# Mutating a nanobody against a Clostridium DUF3343 protein

The target is a DUF3343 domain-containing protein from Clostridium, possibly a single domain of it.

Target sequence: MDKYYILVFNNTHEAMKAESVCKSEKIKPTMMPTPSYITKSCGISLKVDEIQFKNVKELINNEKFTIKSIYLKDKTSYCEVSI

Starting nanobody, numbered sequentially along the chain: EVQLVESGGGLVQAGDSLRLSCTASGRIFSIILMAWFRQAPGKEREFVSVIFLETGFTDYADSVRGRFSISADSAKNTVYLQMNSLKPEDTAVYYCAVYRRVLDDSGRVIGYDWHWGQGTQVTVSS

Modelled complex:
């Protein structure tokens, strides 16, 4: 419930594309402000629920959209994750 | 349904300032953020600025950072873009956009989408 992933982008175009692709696959990401601890990225990120991340990872691996980095947020902690 | 009305565009000279306004009406309680985009002739629409209404967080494209300022007046359901030190490369149609919750009949959030204004022309002559 308190765990979610943050998709970080190089620019807003890529964030909007990612949101659109996810919606077409019936995934419901939410736009959010990029957390202050993440630098050199655009200020808009996508929040993805833990349950839906498996499907989002498949979209990224199949090059349906491009991201800069991914973070896992768990209550007060966070870490960058690899896929 | 949300309606957006942009205003404040016009013809100005380099170095001048303009303030754009965007007023939202209708189902405004669903709006998460308001943003400005622009599109110059023959180019793709590009991000300019965003404000997240709940938190007040703002951000800007690098090309306008330090010159443009976004603000909101929640009492008027209006967002403003103050554009200072305008340059000819700022010439574009400026679009207001909102990102909003989509609700079902029971008030449950079932998704999110963008809603776009009609745009207002800004022309900066040298």
């Amino acid at each position: 419930m308190d765990k979610y992933y943050i998709l970080v982008f190089n620019n807003t175009h890529e964030a909007m594309k990612a949101e659109s692709v996810c919606k077409s696959e019936k995934i419901k990401p939410t736009m959010m402000p990029t957390p202050s601890y993440i630098t050199k990225s655009c200020g808009i990120s996508l929040k993805v629920d833990e349950i839906q991340f498996k499907n989002v990872k498949e979209l990224i691996n199949n090059e349906k959209f491009t991201i800069k980095s991914i973070y896992l947020k768990d209550k007060t902690s966070y870490c960058e994750v690899s896929i | 349904e949300v309606q957006l009305v942009e205003s404040g565009g016009g013809l100005v000279q380099a170095g001048d300032s303009l303030r754009l306004s965007c007023t939202a009406s209708g189902r405004i309680f669903s709006i998460i953020l308001m943003a400005w985009f622009r599109q110059a002739p023959g180019k793709e629409r590009e991000f300019v600025s965003v404000i997240f209404l709940e938190t007040g967080f703002t951000d800007y494209a690098d090309s306008v950072r330090g010159r443009f300022s976004i603000s909101a007046d929640s009492a008027k359901n209006t967002v403003y873009l103050q554009m200072n030190s305008l340059k000819p490369e700022d010439t574009a149609v400026y679009y207001c956009a909102v990102y909003r919750r989509v609700l079902d009949d029971s008030g449950r959030v079932i998704g999110y989408d963008w809603h776009w204004g009609q745009g207002t022309q800004v022309t900066v002559s040298s």

All structures and effects described here come from comparing computed predictions, and none has been measured.

## The CDR2 and CDR3 face

The first design combines F52L and Y99R, and predicted affinity decreases. In the starting nanobody, our baseline, Phe52 rests on target Met32 and Pro33, while Tyr99 hydrogen-bonds to target Glu19 and lies against it and Met31. The variant cannot be placed reliably, so its contacts are unknown, but removing both rings plausibly costs packing surface.

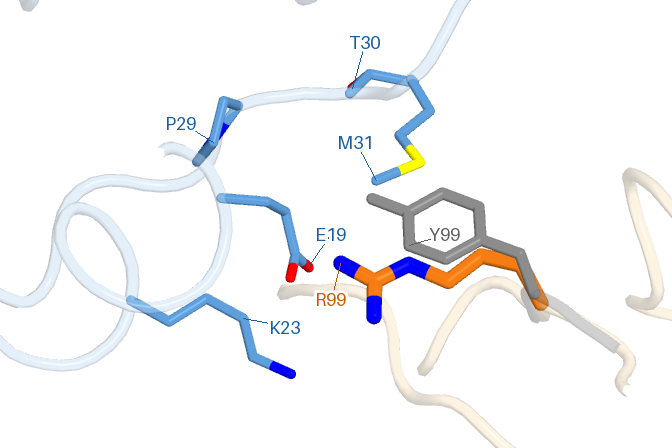
Y99R laid onto the earlier pose, with the old side chain gray, the new one orange, and target Glu19, Lys23 and Met31 among the residues in blue. In every panel, a dashed line is a polar contact in that particular model; the text counts only contacts that most of the models share.

With S30N and T55D, predicted affinity also falls. Neither Ser30 in CDR1 nor Thr55 in CDR2 touches the target consistently, and the variant has no dependable pose, so the contacts do not explain the loss.

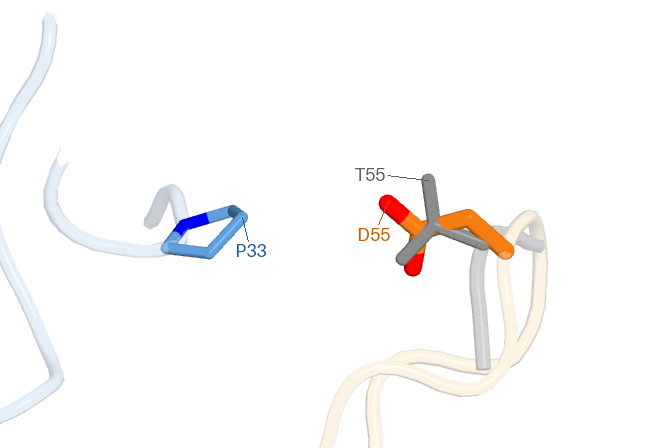
T55D, shown with target Pro33.

Pairing I110G with Y112L in CDR3 leaves predicted affinity about the same. Gly110 loses the backbone hydrogen bond that Ile110 makes to target Lys28, while binder Asp113 gains a salt bridge to target Lys23, perhaps in compensation. Leu112 preserves both the tyrosine's backbone bond to Lys23 and its packing against target Thr30, suggesting that these contacts need no ring. The starting design remains the baseline.

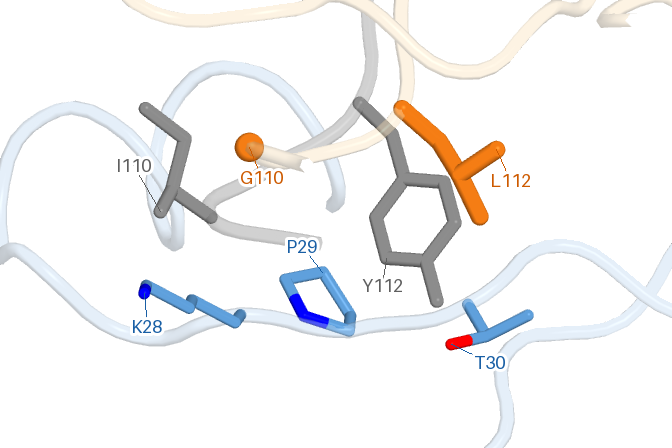
Y112L and I110G, with target Lys28, Pro29 and Thr30.

V50W together with W114L decreases predicted affinity. Binder Trp114 lies against target Met31 in the baseline, whereas Val50 has no stable contact. The variant's placement is uncertain: leucine may cover the methionine less well, or a tryptophan at position 50 may crowd the interface.

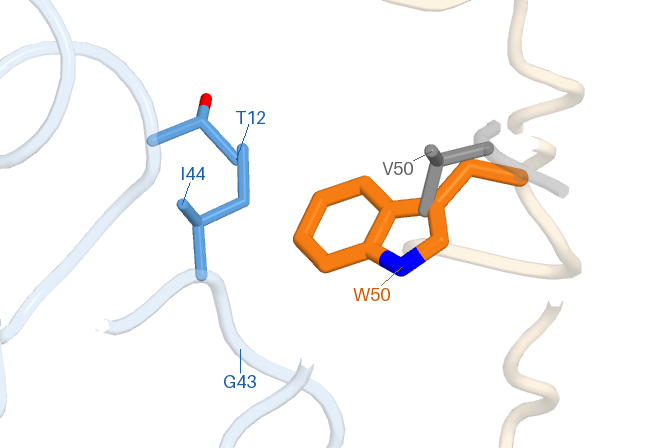
V50W, with target Thr12, Gly43 and Ile44.

The next design carries R100A and G111D, and predicted affinity increases greatly, making it the new baseline. Binder position 100 has no lasting contact before or after, and Asp111 only grazes target Lys28, where the glycine has no steady partner at all.

The nanobody does shift, however. Its Leu33 now meets target Met31, and its Phe47 and Val50 meet Met16. It gives up the packing of Phe37 on target Thr12 and of Phe57 on Pro33, along with the backbone bond from Tyr112 to Lys23. A less positive CDR3 may suit the target's nearby lysines, or the loop may favor a different shape; neither mutation can be credited alone.

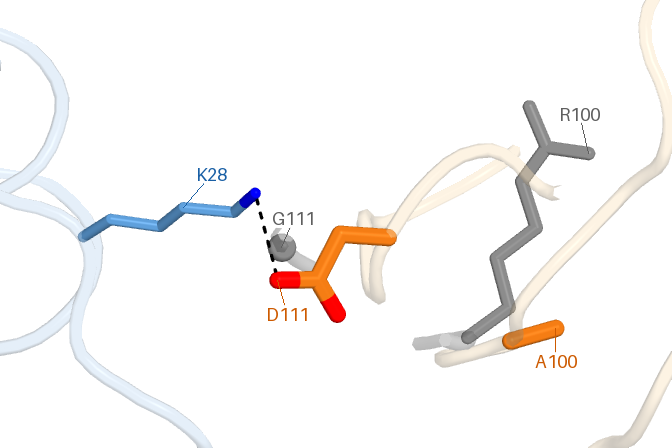
G111D and R100A with target Lys28, the old binder laid onto the new pose.

F57L with Y112I lowers predicted affinity from this baseline. Binder Phe57 now covers target Cys42, Gly43 and Ile44, but Leu57 sits against Pro33 instead. At binder position 112, isoleucine trades packing on target Thr30 for a backbone bond to Lys23. Binder Tyr99 regains target Glu19, while Phe47 and Val50 leave target Met16 and Asp59 loses its bond to the target's Thr12 backbone. The smaller side chains may support this seating less well.

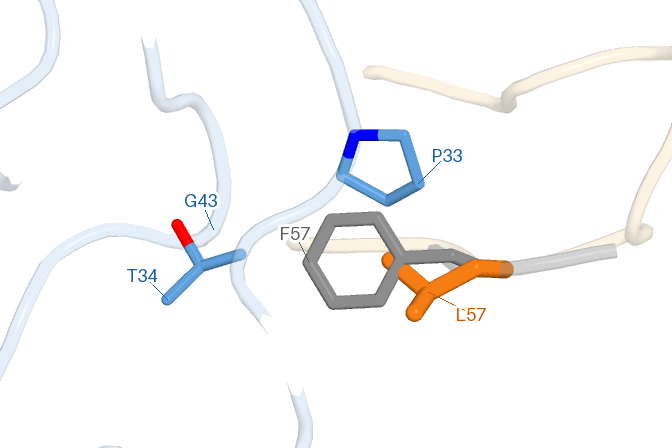
F57L with target Pro33, Thr34 and Gly43, the old binder overlaid on the new pose.

## Facing target Glu19, Lys23 and Met31

When Y99E is combined with D113W, predicted affinity decreases sharply. In the baseline, binder Tyr99 packs against target Met31 and hydrogen-bonds to its backbone. Binder Asp113 forms a salt bridge with target Lys23, though it also sits near the like-charged Glu19. No reliable pose emerges, but the mutations remove both the ring and the bridging carboxylate, and may bring a new acid close to Glu19.

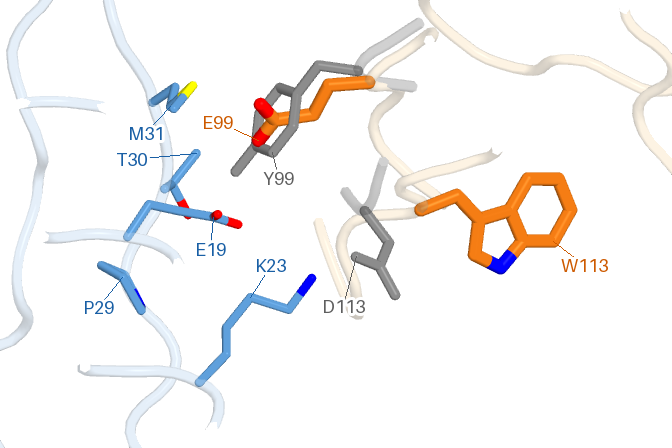
Y99E and D113W laid onto the earlier pose, with target Glu19, Lys23 and Met31.

Y99E with W114F also brings a large decrease in predicted affinity. Baseline Trp114 contacts target Met16 and Met31 and donates a hydrogen bond to Glu19, which a phenylalanine side chain cannot do. The variant again has no trustworthy placement, so keeping Asp113 is not enough to rescue this pair.

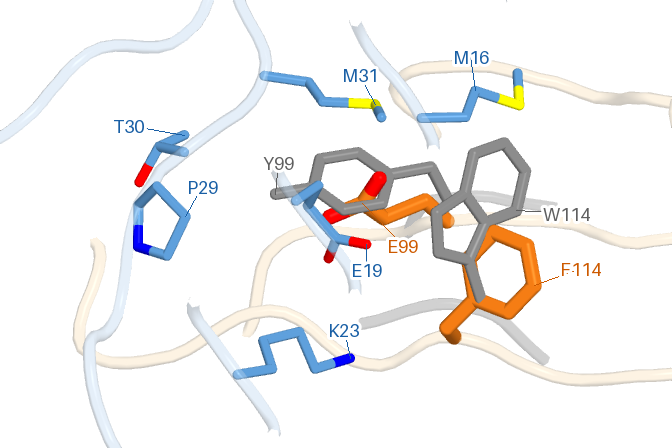
Y99E and W114F laid onto the earlier pose, with target Met16, Glu19 and Met31.

For Y99L plus D113S, predicted affinity drops steeply, and the binding geometry is unresolved. Leucine is hydrophobic but lacks the hydroxyl that could bond to the target's Met31 backbone, and serine cannot form a salt bridge with target Lys23. Either loss could matter.

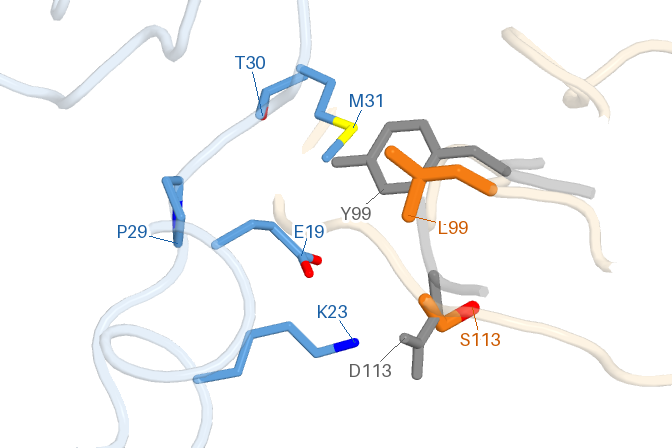
Y99L and D113S laid onto the earlier pose, with target Glu19, Lys23 and Met31.

I32V and Y99R together decrease predicted affinity greatly. Binder Ile32 only brushes target Met31, and valine is a conservative replacement, so suspicion falls on position 99, though there is no credible pose to inspect. Arginine could in principle pair with target Glu19, but complementary charge seems a poor substitute for the tyrosine ring.

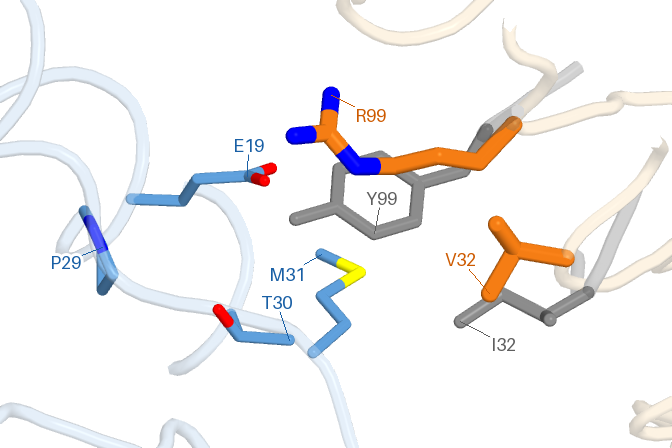
Y99R and I32V, with target Glu19, Pro29, Thr30 and Met31.

## Around target Pro33 and Ile44

With F52H and F57I in CDR2, predicted affinity falls far below the baseline. Binder Phe52 spans target Met32, Pro33 and Ile44, of which histidine keeps only Pro33. Ile57 holds none of the phenylalanine's contacts with target Cys42, Gly43 and Ile44. The pose shifts too, taking binder Phe47 and Val50 off target Met16 and breaking the bond from Asp59 to target Thr12. This largely nonpolar patch probably suits a phenyl ring better than a smaller, polar imidazole.

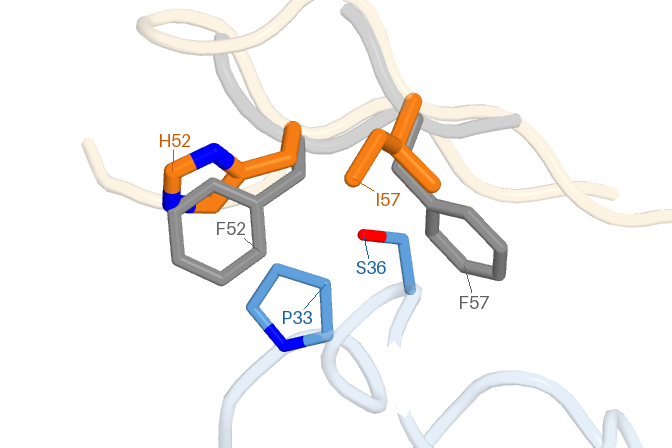
F57I and F52H with target Pro33 and Ser36, the old binder laid onto the new pose.

Introducing L33F and D111F decreases predicted affinity. Binder Leu33 touches target Met31 and Ile44, whereas Phe33 keeps only Met31. Phe111 packs against target Lys28 more fully than the aspartate does, but without the complementary charge. As the nanobody moves, its Phe57 slides from target Cys42 to Pro33, its Phe47 and Val50 leave Met16, and its Tyr99 and Tyr112 regain hydrogen bonds to Glu19 and Lys23. Added bulk or lost charge could be responsible.

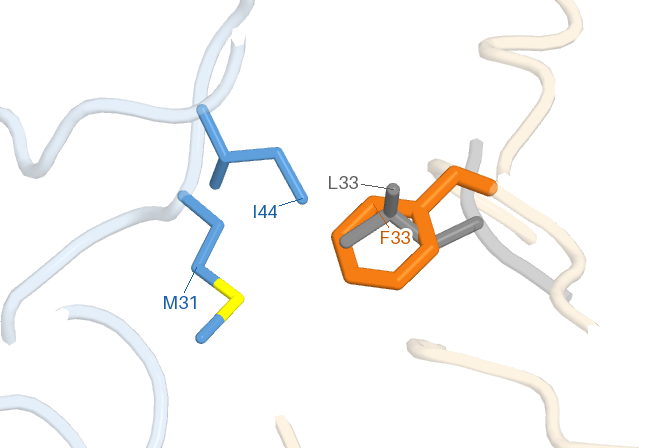
L33F, with target Met31 and Ile44.

Combining S30N with T55S increases predicted affinity, and this design becomes the baseline. Binder position 30 still has no steady contact, and Ser55 only skims target Pro33, against which Thr55 packs. Losing the threonine methyl may make room for binder Phe57, which moves from target Cys42 to Pro33. Binder Phe37 returns to target Thr12, and Asp59 bonds to the target's Gly43 backbone.

Binder Phe47 and Val50 leave target Met16 here too, so those contacts appear dispensable. The earlier decrease with S30N and T55D hints that position 55 prefers serine to aspartate, although the baselines differ.

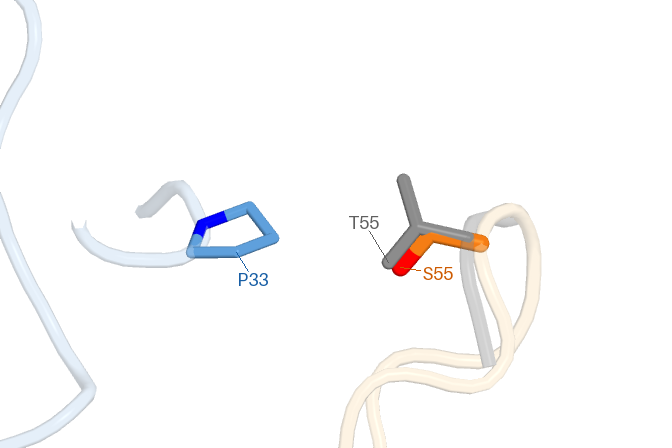
T55S with target Pro33, the old binder overlaid on the new pose.

## Across the target's helix and strand

I32L with Y99D produces a large decrease in predicted affinity. In the current baseline, Tyr99 hydrogen-bonds to target Glu19 and packs against it and Met31. Asp99 loses these contacts and sets a negative charge beside Glu19, which is the likeliest cause. Binder Leu32 still grazes Met31, though no longer target Thr30. Elsewhere, binder Trp114 gains a bond to Glu19, and Phe52 loses target Ile44.

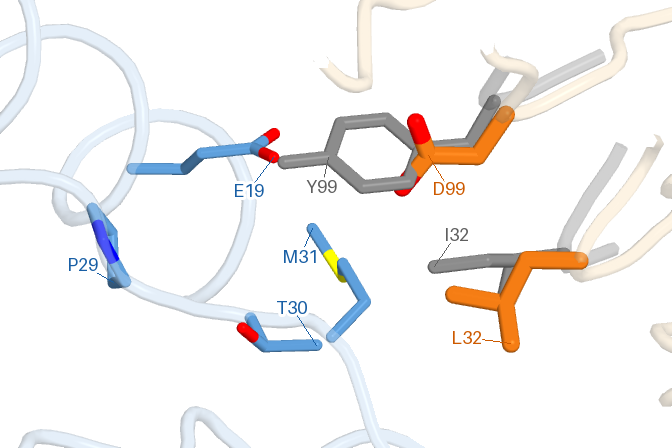
Y99D and I32L, with target Glu19, Pro29, Thr30 and Met31.

Under F52G and D113W, predicted affinity again decreases sharply. Glycine has no side chain to lay over target Met32, Pro33 and Ile44, and Trp113 replaces the salt bridge to target Lys23 with packing. Binder Leu33 switches from target Met31 to Ile44, and Tyr99 gains a bond to the Met31 backbone, apparently too little to compensate.

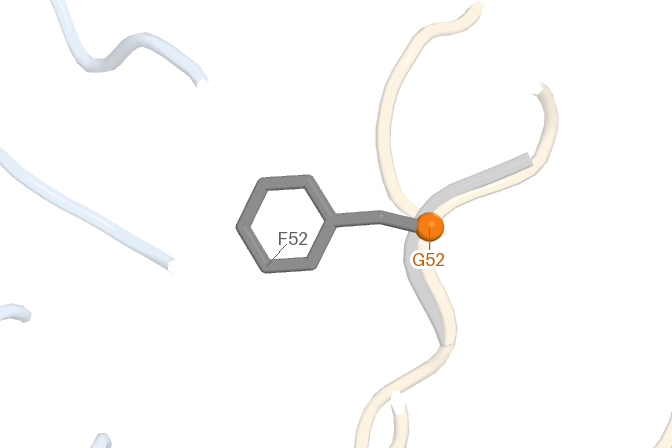
F52G, with the old binder laid onto the new pose and no target residue near enough to draw.

F57Q and Y112L leave predicted affinity essentially unchanged, and the baseline stays. Gln57 keeps the contact with target Pro33 but loses Gly43. Leu112 retains the backbone bond to target Lys23 and adds packing on Thr30. Neither ring seems essential in this pose, though opposing effects could cancel.

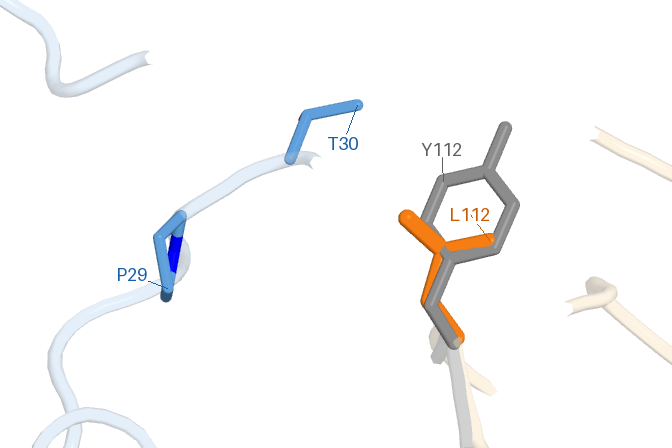
Y112L, with target Pro29 and Thr30.

## The whole interface

The best design carries S30N, T55S, R100A and G111D. Its predicted affinity is far higher than that of the start, and its interface is modelled with moderate confidence.

Final sequence: EVQLVESGGGLVQAGDSLRLSCTASGRIFNIILMAWFRQAPGKEREFVSVIFLESGFTDYADSVRGRFSISADSAKNTVYLQMNSLKPEDTAVYYCAVYARVLDDSGRVIDYDWHWGQGTQVTVSS

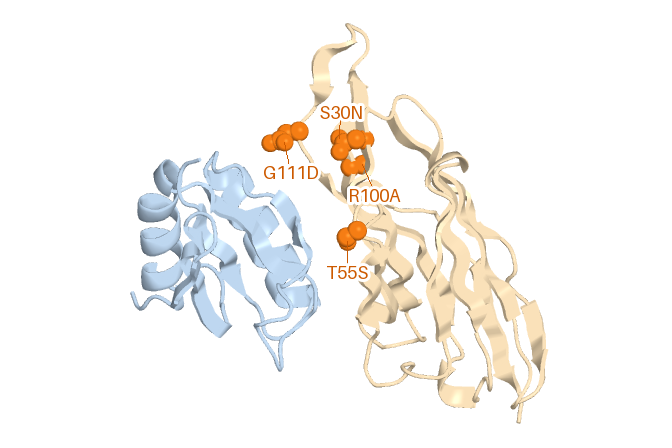
The final complex, with the target pale blue, the binder pale orange and the side chains that differ from the start as orange spheres.

The predictions favor a binder that covers this target's nonpolar surface with aromatic side chains. Phe52 lies over target Met32, Pro33 and Ile44, while Tyr99 combines packing on target Met31 with a hydrogen bond to Glu19, and Trp114 spans target Met16 and Met31. Every design that replaces one of these three loses predicted affinity, although each also carries a second mutation.

Around them, framework Phe37, Phe47 and Trp116 cover the target helix at Thr12 and Met16, and binder Leu33 and Val50 supply aliphatic packing on target Met31 and Ile44. The favored polar contacts run from binder Asp59 to the target's Gly43 backbone and from Asp113 to target Lys23. Position 112 bonds through its backbone and accepts leucine, and position 57 tolerates glutamine alongside it.

The changes to avoid, on these predictions, are acids, arginine or leucine at position 99, and smaller side chains at 52 or 114. The computed gains come from keeping the aromatic core and adjusting its margins, with Ala100 paired with Asp111 and Asn30 paired with Ser55.